# A minibinder against a YbaK-type domain from Myroides

The target is the YbaK/aminoacyl-tRNA synthetase-associated domain-containing protein from Myroides, possibly one domain of a longer chain.

Target sequence: MNHLKVKDYLKSKGFEDRFIEFKESTATVGEAAIAIGCDSDQIAKSITLYAPEEGTAILVVASGNSKIDNKAFKDTFGIKAKMLKYEDVEELVGHKVGGVCPFKVKGSTKIYFDESLKKHQVLYPAGGSANTVVKLKQEELLDLCDFVDWVSVTK

Starting binder, a minibinder and the first current lead: EEESEDDEDDEDDEDFQEYLQQIMQMLRKMIPKIQRARRQGDREAAREFMLEFAYMAQYLEQFVENFLSDEQAAIVEREIDRLRRAARQRQ

Co-folded model of the target and the binder:
């Protein structure tokens, strides 16, 4: 559904051949790793959380096996980590649940890349739907996204 | 013998339980909507409700992956599977 916008964006940047559509779900880290045949930690998962400014969201991109460190998140952003409610995801981020990725997000969402991603030269973020993935080098992922900064908010 | 900073009986457990219950409640509420659409013969509504249920269940699995310990995750995954089976039942 929204993956056409992501696919078209990647095509415009010369990365259409990195966009992969599966028959099966890739909406969770485990499902994606199985479908791709990669290390689950190479999945670049997008975690959506409320930001301090009302009506805005934080999107943290992190390695697949990492978990949010609540203390580190609070120290970094000044608030407790609270994942977006299901009904707020599309409104704040511009992607439906299951396809959240750091490409083509709404301006009300601030993108941060977690240091956990630095372990991997090749990463697999979602492609905008529950069955799409994008194969990218780490530096390509960073170049394709309008991110605020690196953070260290996982364990 | 060693006191651990990883003791799990603080505010974070309460916040996670509240969030978990909110999503679980949303999943539970979708089941009668699916069953009502089936009884009424509204196949398109039933398909749409099943799809929404699937997305909500996947979102709950993302919460599990991102926030819960392995022990807590196993408990929640079993409940998600139970709800998936309930959503698929025709009776």
């Amino acid at each position: 559904m929204n993956h056409l916008k992501v696919k078209d964006y990647l095509k415009s940047k010369g990365f259409e051949d990195r966009f992969i559509e599966f028959k099966e779900s890739t909406a969770t880290v485990g499902e994606a790793a199985i479908a791709i045949g990669c290390d689950s930690d190479q999945i670049a998962k997008s975690i959506t959380l409320y930001a301090p400014e009302e009506g805005t969201a934080i999107l943290v991109v992190a390695s697949g096996n990492s978990k949010i460190d609540n203390k580190a998140f609070k120290d970094t952003f000044g608030i407790k980590a609270k994942m977006l409610k299901y009904e707020d995801v599309e409104e704040l981020v511009g992607h439906k649940v299951g396809g959240v990725c750091p490409f083509k997000v709404k301006g009300s969402t601030k993108i941060y890349f977690d240091e956990s991603l630095k372990k991997h030269q090749v990463l697999y973020p979602a492609g905008g739907s529950a069955n799409t993935v994008v194969k990218l080098k780490q530096e390509e992922l960073l170049d394709l996204c309008d991110f605020v900064d690196w953070v260290s908010v996982t364990k | 013998e060693e006191e651990s900073e990883d003791d799990e009986d603080d505010e974070d457990d309460e916040d996670f339980q509240e969030y978990l219950q909110q999503i679980m409640q949303m999943l539970r509420k979708m089941i009668p909507k699916i069953q009502r659409a089936r009884r009424q013969g509204d196949r398109e509504a039933a398909r749409e409700f099943m799809l929404e249920f699937a997305y909500m269940a996947q979102y709950l699995e993302q919460f599990v992956e991102n926030f819960l310990s392995d022990e807590q995750a196993a408990i929640v995954e079993r409940e998600i599977d139970r709800l998936r089976r309930a959503a698929r039942q025709r009776q």

Every structure and outcome below is computed, the outcome being an interface score from a structure prediction model, and nothing here has been confirmed by experiment.

## The end of helix 2 and the loop after it

Q: Trial 1 edits the binder from F to R at position 67, near the end of helix 2, and from L to Q at position 68, in the loop just after it. How does the pair fare?

A: It ranks far lower than the current lead, which stays as it is. In the lead, F67 rests against the target's I47, I68 and M83. R67 settles on no lasting partner, and the predicted pose shifts, with Y19 of the binder sliding from the target's M83 and L84 towards K85 and Y86. At position 68, the backbone hydrogen bond to the target's K67 fades to a faint touch. A likely reason is that a charged side chain is a poor match for a greasy patch, though the trial does not separate the two edits.

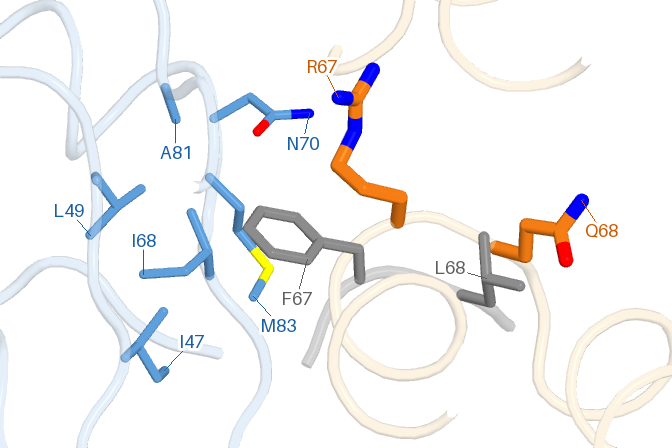
Close-up of the edits F to R at position 67 and L to Q at position 68, with the old side chain in gray, the new one in orange and the target's residues, among them I47, I68 and M83, in blue. In every panel, a dashed line is a polar contact in that particular model; the text counts only contacts that most of the models share.

Q: Trial 2 edits F to M at position 63, on helix 2, and L to Y at position 68. What does the score say?

A: The pair is predicted to be harmless: it ranks about level with the current lead and is not carried forward. M63 still lies against the target's M83, as F63 does, probably because methionine is also greasy and fairly large. Y68 keeps the hydrogen bond that the binder's backbone makes to the target's K67. Helix 1 changes more. E11 loses its salt bridge with the target's K80, and Y19 leaves M83, its hydrogen bond moving from the backbone of L84 to that of Y86. None of this costs much by the score.

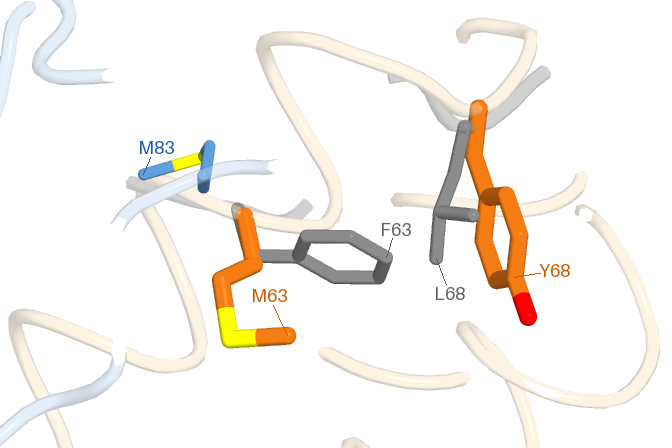
Close-up of the edits F to M at position 63 and L to Y at position 68, with the target's M83.

## Helix 1 by N70, and helix 2 by Y86 and K45

Q: Trial 3 edits D to E at position 12, on helix 1, and M to Q at position 56, on helix 2. Is the result superior or inferior?

A: It is inferior by the score, and the current lead stands. Yet the contact at position 12 grows: D12 only grazes the target's N70, while E12 rests against it and forms a hydrogen bond. Q56 still touches the target's Y86, as M56 does. The losses lie elsewhere, where Y19 gives up L84 and M26 gives up Y86. Swapping greasy methionine for polar glutamine beside an aromatic ring may be the cost, but the contacts do not settle it.

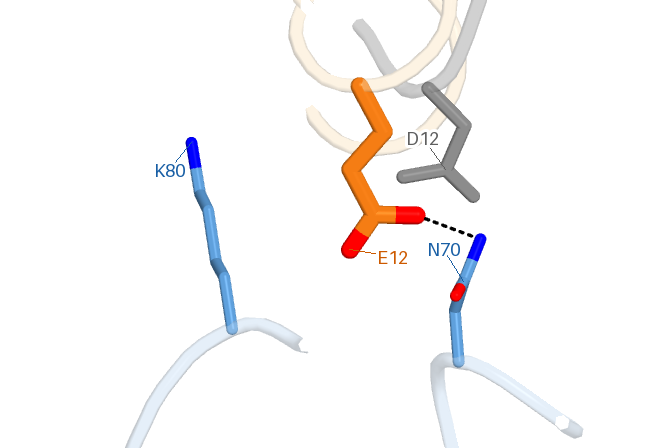
Close-up of the edit D to E at position 12, with the target's N70 and K80.

Q: Trial 4 edits F to K at position 63 and N to Y at position 66, both on helix 2. What becomes of the interface?

A: The design ranks far lower, so neither edit is kept. In the current lead, F63 lies against the target's M83. N66 forms a hydrogen bond with K45, rests against K45 and I47, and shares a backbone-to-backbone hydrogen bond with I68. With both edits in place, the model cannot position the new side chains reliably, so there are no new contacts to read. Lysine's charge would suit M83 badly and tyrosine is much bulkier than asparagine; either could be responsible.

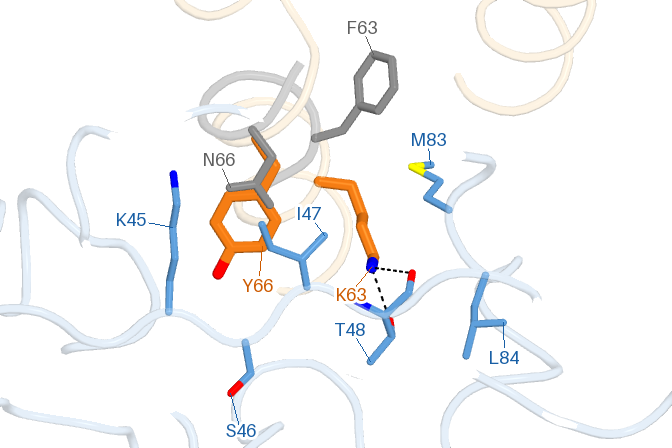
Close-up of the edits N to Y at position 66 and F to K at position 63, with target residues including K45, I47 and M83.

## Y19, Y59 and their neighbors

Q: Trial 5 edits Y to D at position 19, on helix 1, and E to D at position 52, on helix 2. Does the binder tolerate them?

A: By the score, yes: the pair is predicted to be harmless, and the current lead remains. Y19 had rested against the target's M83 and L84, with a hydrogen bond to the backbone of L84. D19 gives all that up for a salt bridge with K82, and this opposite-charge pairing may make up for the lost contact. E52 only brushed the target's Y86, and D52 has no lasting contact. Nearby, Y59 gains K85 and a hydrogen bond to the backbone of Y86 but leaves V89, while M26 loses Y86.

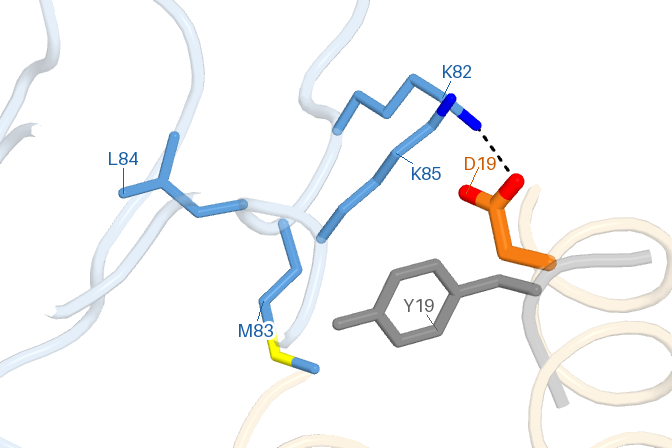
Close-up of the edit Y to D at position 19, with the target's K82, M83, L84 and K85.

Q: Trial 6 edits E to K at position 11, on helix 1, and Q to Y at position 62, on helix 2. Where does it rank?

A: Far lower, and the current lead is unchanged. E11 forms a salt bridge with the target's K80; K11 can only graze that residue. Q62 has a side-chain hydrogen bond to the backbone of A27, whereas Y62 bonds to the backbone of S46 and rests against S46, I47 and M83. Position 62 therefore gains contact while the design drops. Placing one lysine near another is a plausible cause, since like charges repel, but Y62 cannot be cleared.

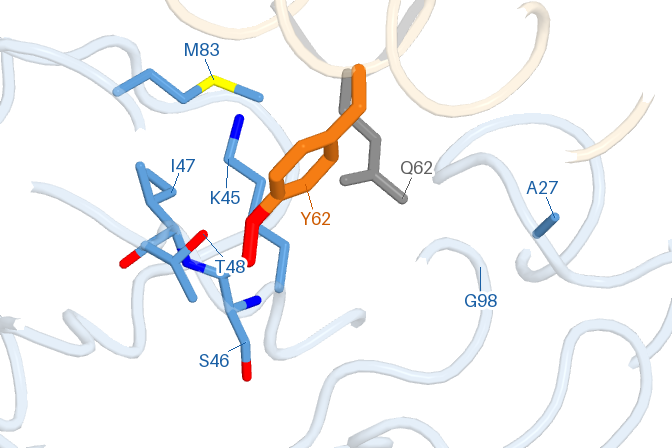
Close-up of the edit Q to Y at position 62, with target residues including A27, S46, I47 and M83.

Q: Trial 7 edits Y to H at position 59 and Q to A at position 62, both on helix 2. What is the effect?

A: There is almost none by the score; the pair is predicted to be harmless, and the current lead stays. Y59 reaches the target's M83, L84, Y86, V89 and V97, with hydrogen bonds to T48 and to the backbone of L84. H59 loses T48 and V89 but keeps M83, Y86 and V97, adds K85, and bonds to the backbone of both L84 and Y86. Histidine, like tyrosine, is aromatic and can form hydrogen bonds, which may be why it serves. A62 drops the bond to A27 and merely grazes M83.

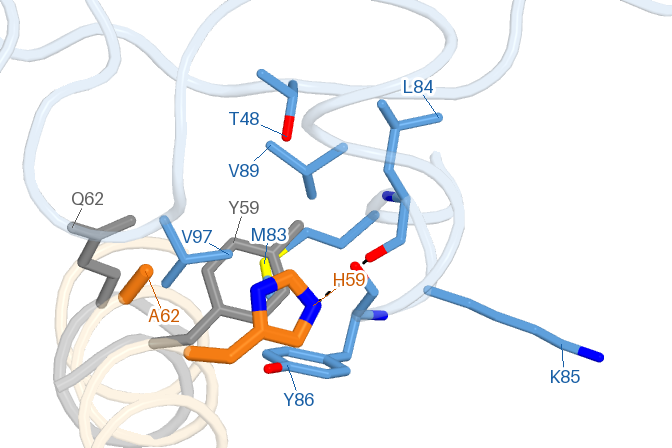
Close-up of the edits Y to H at position 59 and Q to A at position 62, with target residues including T48, M83, L84, Y86 and V97.

## The acids of helix 1 and position 67

Q: Trial 8 edits D to R at position 12, on helix 1, and F to L at position 67, on helix 2. How does it compare?

A: It ranks lower than the current lead, which is retained. D12 had only a slight touch on the target's N70, and R12 has no lasting contact at all. L67 still lies against I68 and M83 but no longer reaches I47. Further off, D15 loses its salt bridge with K80, and E65 loses its contact with V29. An added positive charge near the target's lysines may be unwelcome, though the smaller side chain at position 67 could matter as much.

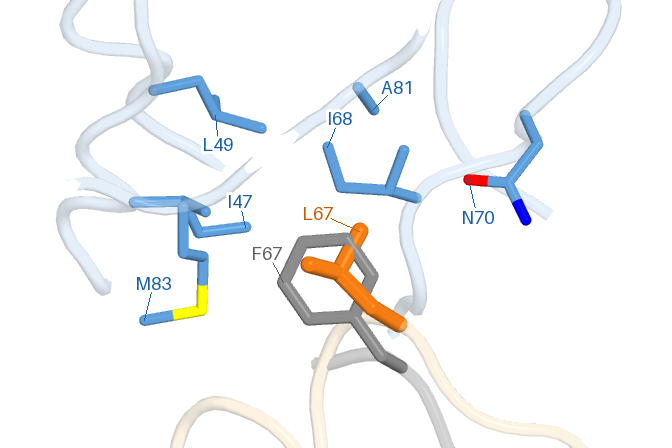
Close-up of the edit F to L at position 67, with target residues including I47, I68 and M83.

Q: Trial 9 edits D to N at position 15, on helix 1, and F to Q at position 67. What follows?

A: The score is inferior, and the current lead holds. N15 has no charge and loses the salt bridge that D15 makes with the target's K80. Q67 trades the contacts with I47 and I68 for hydrogen bonds to the backbone of A81 and M83, and it touches K82 and M83. The pose shifts as well: D12 picks up a salt bridge with K82, E11 loses the one with K80, and Y19 moves towards K85 and Y86. A polar side chain probably suits this greasy spot less well than phenylalanine, even with new hydrogen bonds.

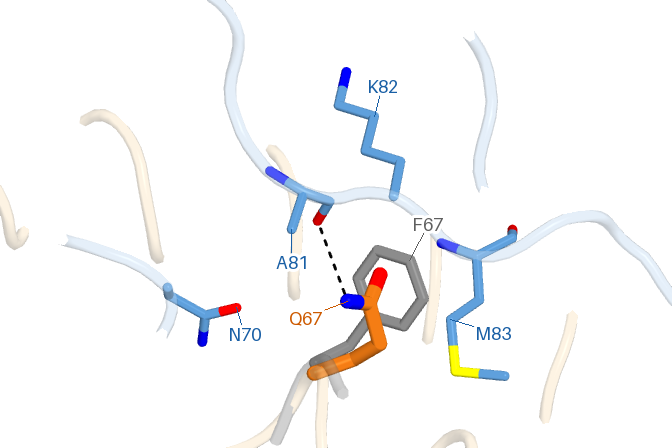
Close-up of the edit F to Q at position 67, the old binder laid onto the new pose, with the target's N70, A81, K82 and M83.

## Positions 65 and 62, with helix 1 opposite K80

Q: Trial 10 edits Y to N at position 19, on helix 1, and E to L at position 65, on helix 2. Is it helpful or harmful?

A: It is predicted to be harmful, ranking far below the current lead, which stays. E65 rests against the target's V29, its side chain bonds to V29's backbone, and its own backbone bonds to K67. L65 keeps only a faint touch on K67, and leucine's side chain cannot form hydrogen bonds, which may explain part of the drop. N19 just grazes K85 where Y19 had M83 and L84. E11 and D15 also lose their salt bridges with K80, so the blame cannot be divided.

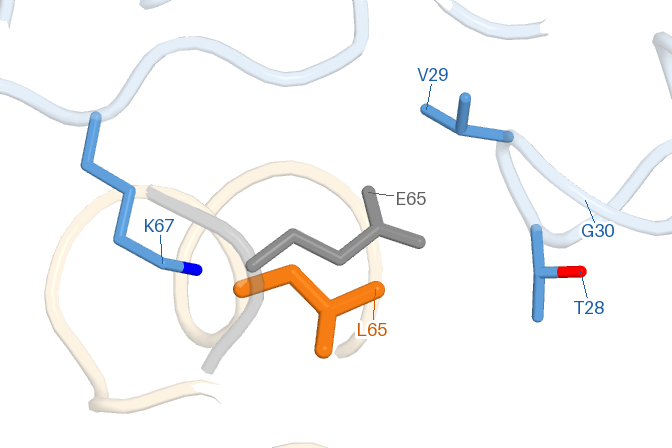
Close-up of the edit E to L at position 65, with the target's T28, V29, G30 and K67.

Q: Trial 11 edits D to S at position 15 and Q to L at position 62. Does the design rise or fall?

A: It falls, ranking lower than the current lead, so both edits are dropped. S15 finds no lasting partner where D15 forms a salt bridge with the target's K80. L62 loses the hydrogen bond to the backbone of A27 and makes only light contact with A27, T28 and M83. Y19 gains K85, without visible benefit. The missing negative charge opposite K80 is a reasonable suspect, but position 62 changed at the same time.

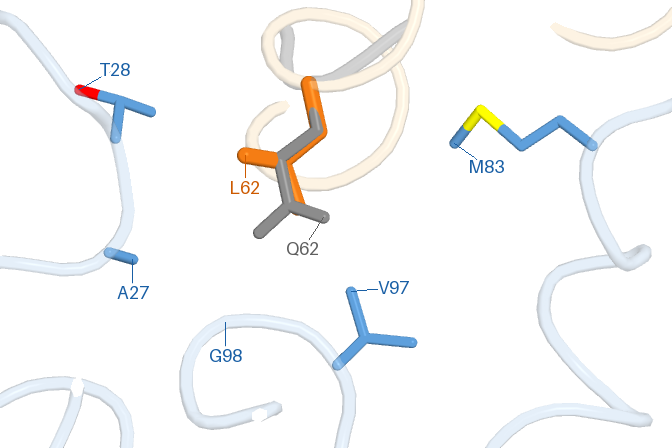
Close-up of the edit Q to L at position 62, with target residues including A27, T28 and M83.

## The middle and end of helix 2

Q: Trial 12 edits Y to Q at position 55 and N to A at position 66, both on helix 2. Where does that leave the design?

A: It ranks higher, and both edits are carried forward into a new current lead. Q55 still rests against the target's Y86, as Y55 does, and adds a hydrogen bond to it. A66 gives up the hydrogen bond and contact with K45 but keeps I47 and the backbone-to-backbone bond with I68. Next to it, E65 gains a side-chain bond to the backbone of G30, and its own backbone now bonds to K45. Small alanine may simply fit well here, but the trial does not show which edit helps.

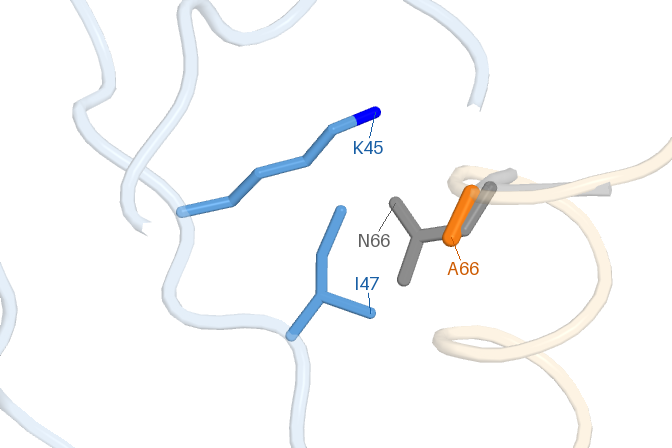
Close-up of the edit N to A at position 66, with the target's K45 and I47.

Q: Trial 13 edits Y to L at position 59 and F to H at position 67. How does the new lead take it?

A: Badly, by the score: the pair ranks far lower and is not kept. L59 holds on to the target's Y86 and V97 but loses M83, L84 and V89, along with the hydrogen bonds to T48 and to the backbone of L84. H67 lies against I68 and M83, just as F67 does in this lead. Q58 and Q62 also lose their hydrogen bonds to S25 and to the backbone of A27. Leucine cannot replace tyrosine's hydrogen bonds, a likely part of the cost, though H67 may add to it.

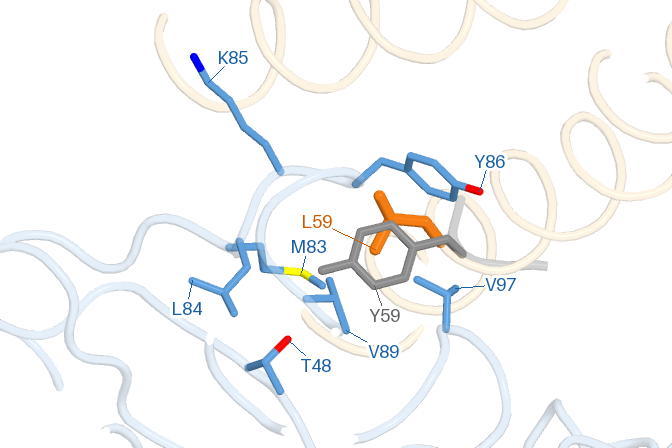
Close-up of the edit Y to L at position 59, with target residues including T48, M83, L84, Y86 and V97.

Q: Trial 14 edits D to E at position 12 and F to N at position 67. What does the model predict?

A: It predicts a harmful pair, ranked far lower, and the current lead is kept. E12 forms a salt bridge with the target's K80, but E11 and D15 both lose theirs. N67 only skims A81, K82 and M83, where F67 rests against I68 and M83. The pose shifts, and Y19 moves from M83 to K85 and Y86. Small, polar asparagine probably cannot fill phenylalanine's place on this greasy surface.

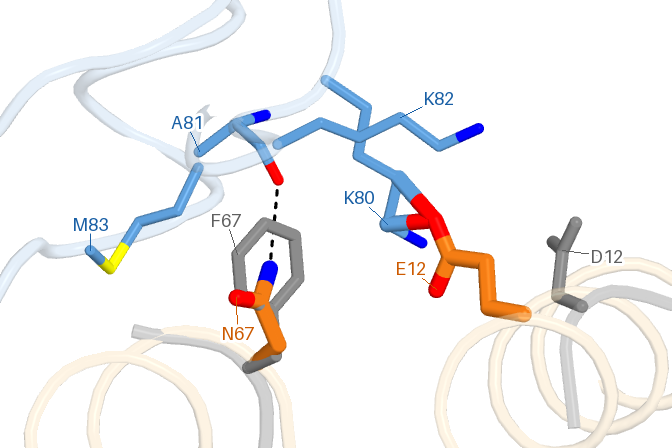
Close-up of the edits F to N at position 67 and D to E at position 12, the old binder laid onto the new pose, with the target's K80, A81, K82 and M83.

## The start of helix 1, and position 65 again

Q: Trial 15 edits D to Y at position 9 and E to T at position 11, both on helix 1. Does the score move?

A: Hardly: the pair is predicted to be harmless and ranks about level, so the current lead remains. D9 has no lasting contact, and Y9 only grazes the target's K71. T11 loses the salt bridge that E11 makes with K80. Meanwhile D15 gains one with K82, which may offset that loss, and D12 lets go of N70.

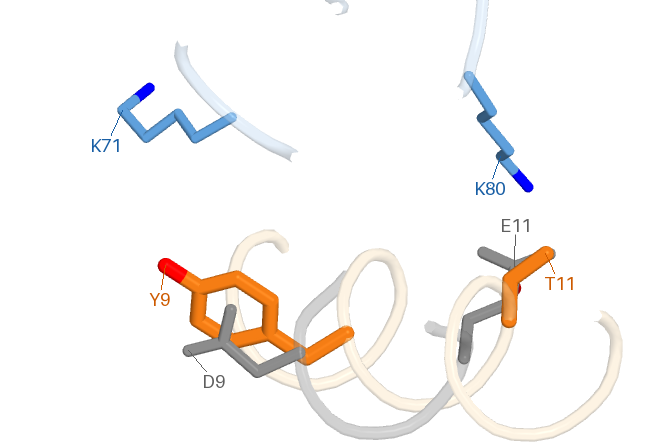
Close-up of the edits D to Y at position 9 and E to T at position 11, with the target's K71 and K80.

Q: Trial 16 edits E to I at position 65 and A to Y at position 66, side by side on helix 2. What is the outcome?

A: The design ranks far lower, and the lead is untouched. E65 rests against the target's T28 and V29, its side chain bonds to the backbone of V29 and G30, and its backbone bonds to K45 and K67. A66 lies against I47 and shares a backbone bond with I68. The model finds no reliable placement for I65 or Y66, so the new contacts explain nothing. Tyrosine's bulk at position 66 is one suspect, as in trial 4; the loss of glutamate is another.

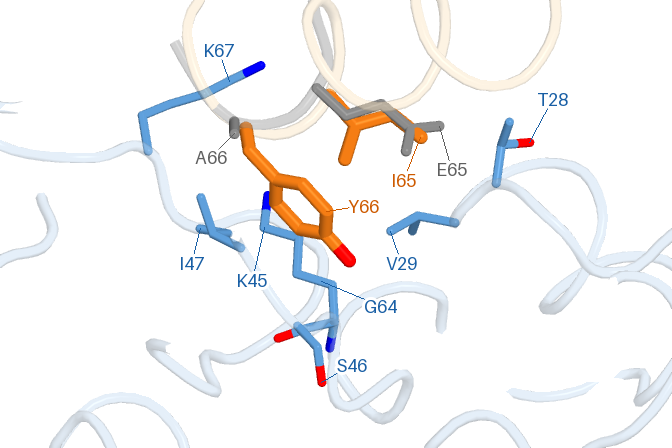
Close-up of the edits E to I at position 65 and A to Y at position 66, laid onto the earlier design's pose, with target residues including T28, V29, K45 and I47.

Q: Trial 17 edits D to E at position 12 and I to M at position 23, both on helix 1. Is this superior to the lead?

A: It is superior by the score, and both edits are carried forward. D12 rests against the target's N70; E12 does too and adds a hydrogen bond, perhaps because its longer side chain reaches further. I23 has no lasting contact, while M23 lightly touches Y86. The gain belongs to the pair, since neither edit is tried alone.

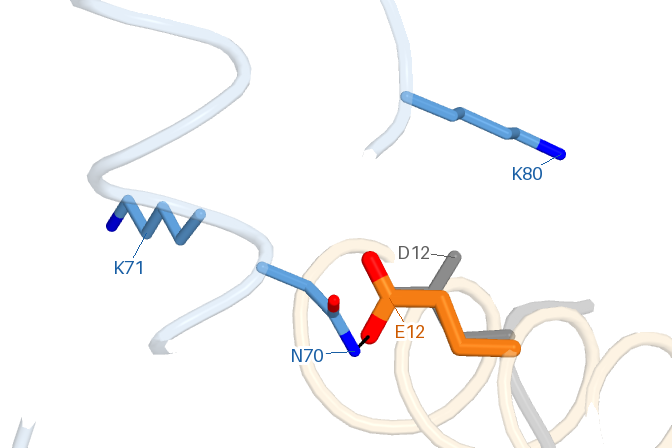
Close-up of the edit D to E at position 12, with the target's N70, K71 and K80.

Q: Trial 18 edits E to R at position 65 and D to S at position 70, which lies on helix 3. How does it rank?

A: Far lower, and the current lead stands. R65 keeps its backbone bond to the target's K67 but loses the one to K45, the side-chain bond to the backbone of V29, and the contacts with T28 and V29. S70 grazes K67 much as D70 does. E12 also loses its contact with N70, Y19 leaves M83, and F67 swaps I47 for A81. Arginine's positive charge near K45 and K67 is a likely problem.

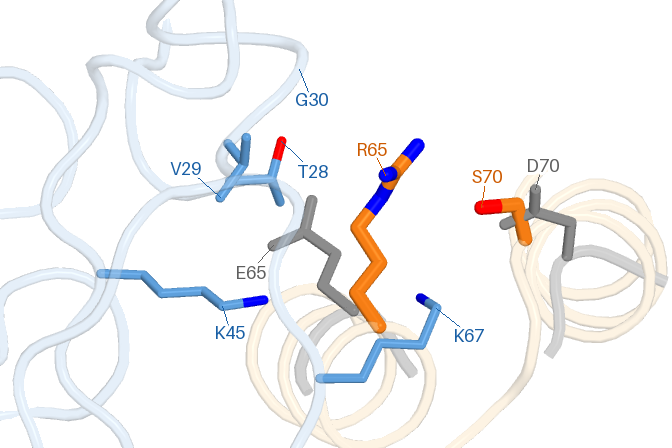
Close-up of the edits E to R at position 65 and D to S at position 70, with the target's T28, V29, G30, K45 and K67.

## The best design as a whole

Q: Which design ranks highest overall?

A: It is the one from trial 17, which ranks higher than the start and carries four edits: D to E at position 12, I to M at position 23, Y to Q at position 55 and N to A at position 66.

Best design: EEESEDDEDDEEDEDFQEYLQQMMQMLRKMIPKIQRARRQGDREAAREFMLEFAQMAQYLEQFVEAFLSDEQAAIVEREIDRLRRAARQRQ

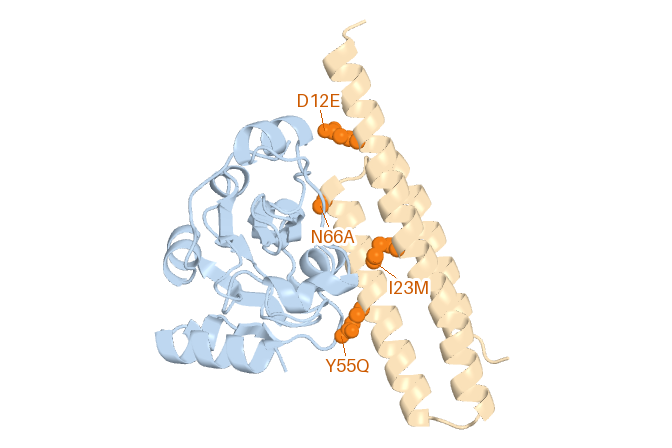
The whole final complex, with the target in pale blue, the binder in pale orange and the side chains that differ from the start as orange spheres.

## What this target wants from a binder

Q: Which positions carry the interface, what does each need, and what is best avoided?

A: The predictions favor a large, greasy, aromatic side chain at position 67, against the target's I47, I68 and M83. Arginine, leucine, glutamine, histidine and asparagine all rank lower there, though always alongside a second edit. Position 63, also facing M83, accepts methionine as well as phenylalanine; lysine appears only in a failed pair.

Position 59 favors an aromatic side chain that can also form hydrogen bonds: tyrosine or histidine, rather than leucine. At position 65 glutamate is favored, as leucine, isoleucine and arginine each come with a large drop. Position 66 seems to want something small, and tyrosine is best avoided.

On helix 1, negative charge suits the target's lysines. Aspartate at position 15 looks worth keeping opposite K80, while position 11 tolerates threonine but perhaps not lysine. Glutamate at position 12 can bond to N70, though it helps only in some pairings. Position 19 is more forgiving, since aspartate can stand in for tyrosine. Position 62 accepts alanine, and extra contact from tyrosine there brings no predicted gain.

Because the edits come in pairs, each of these preferences is a lead to test, not a settled rule.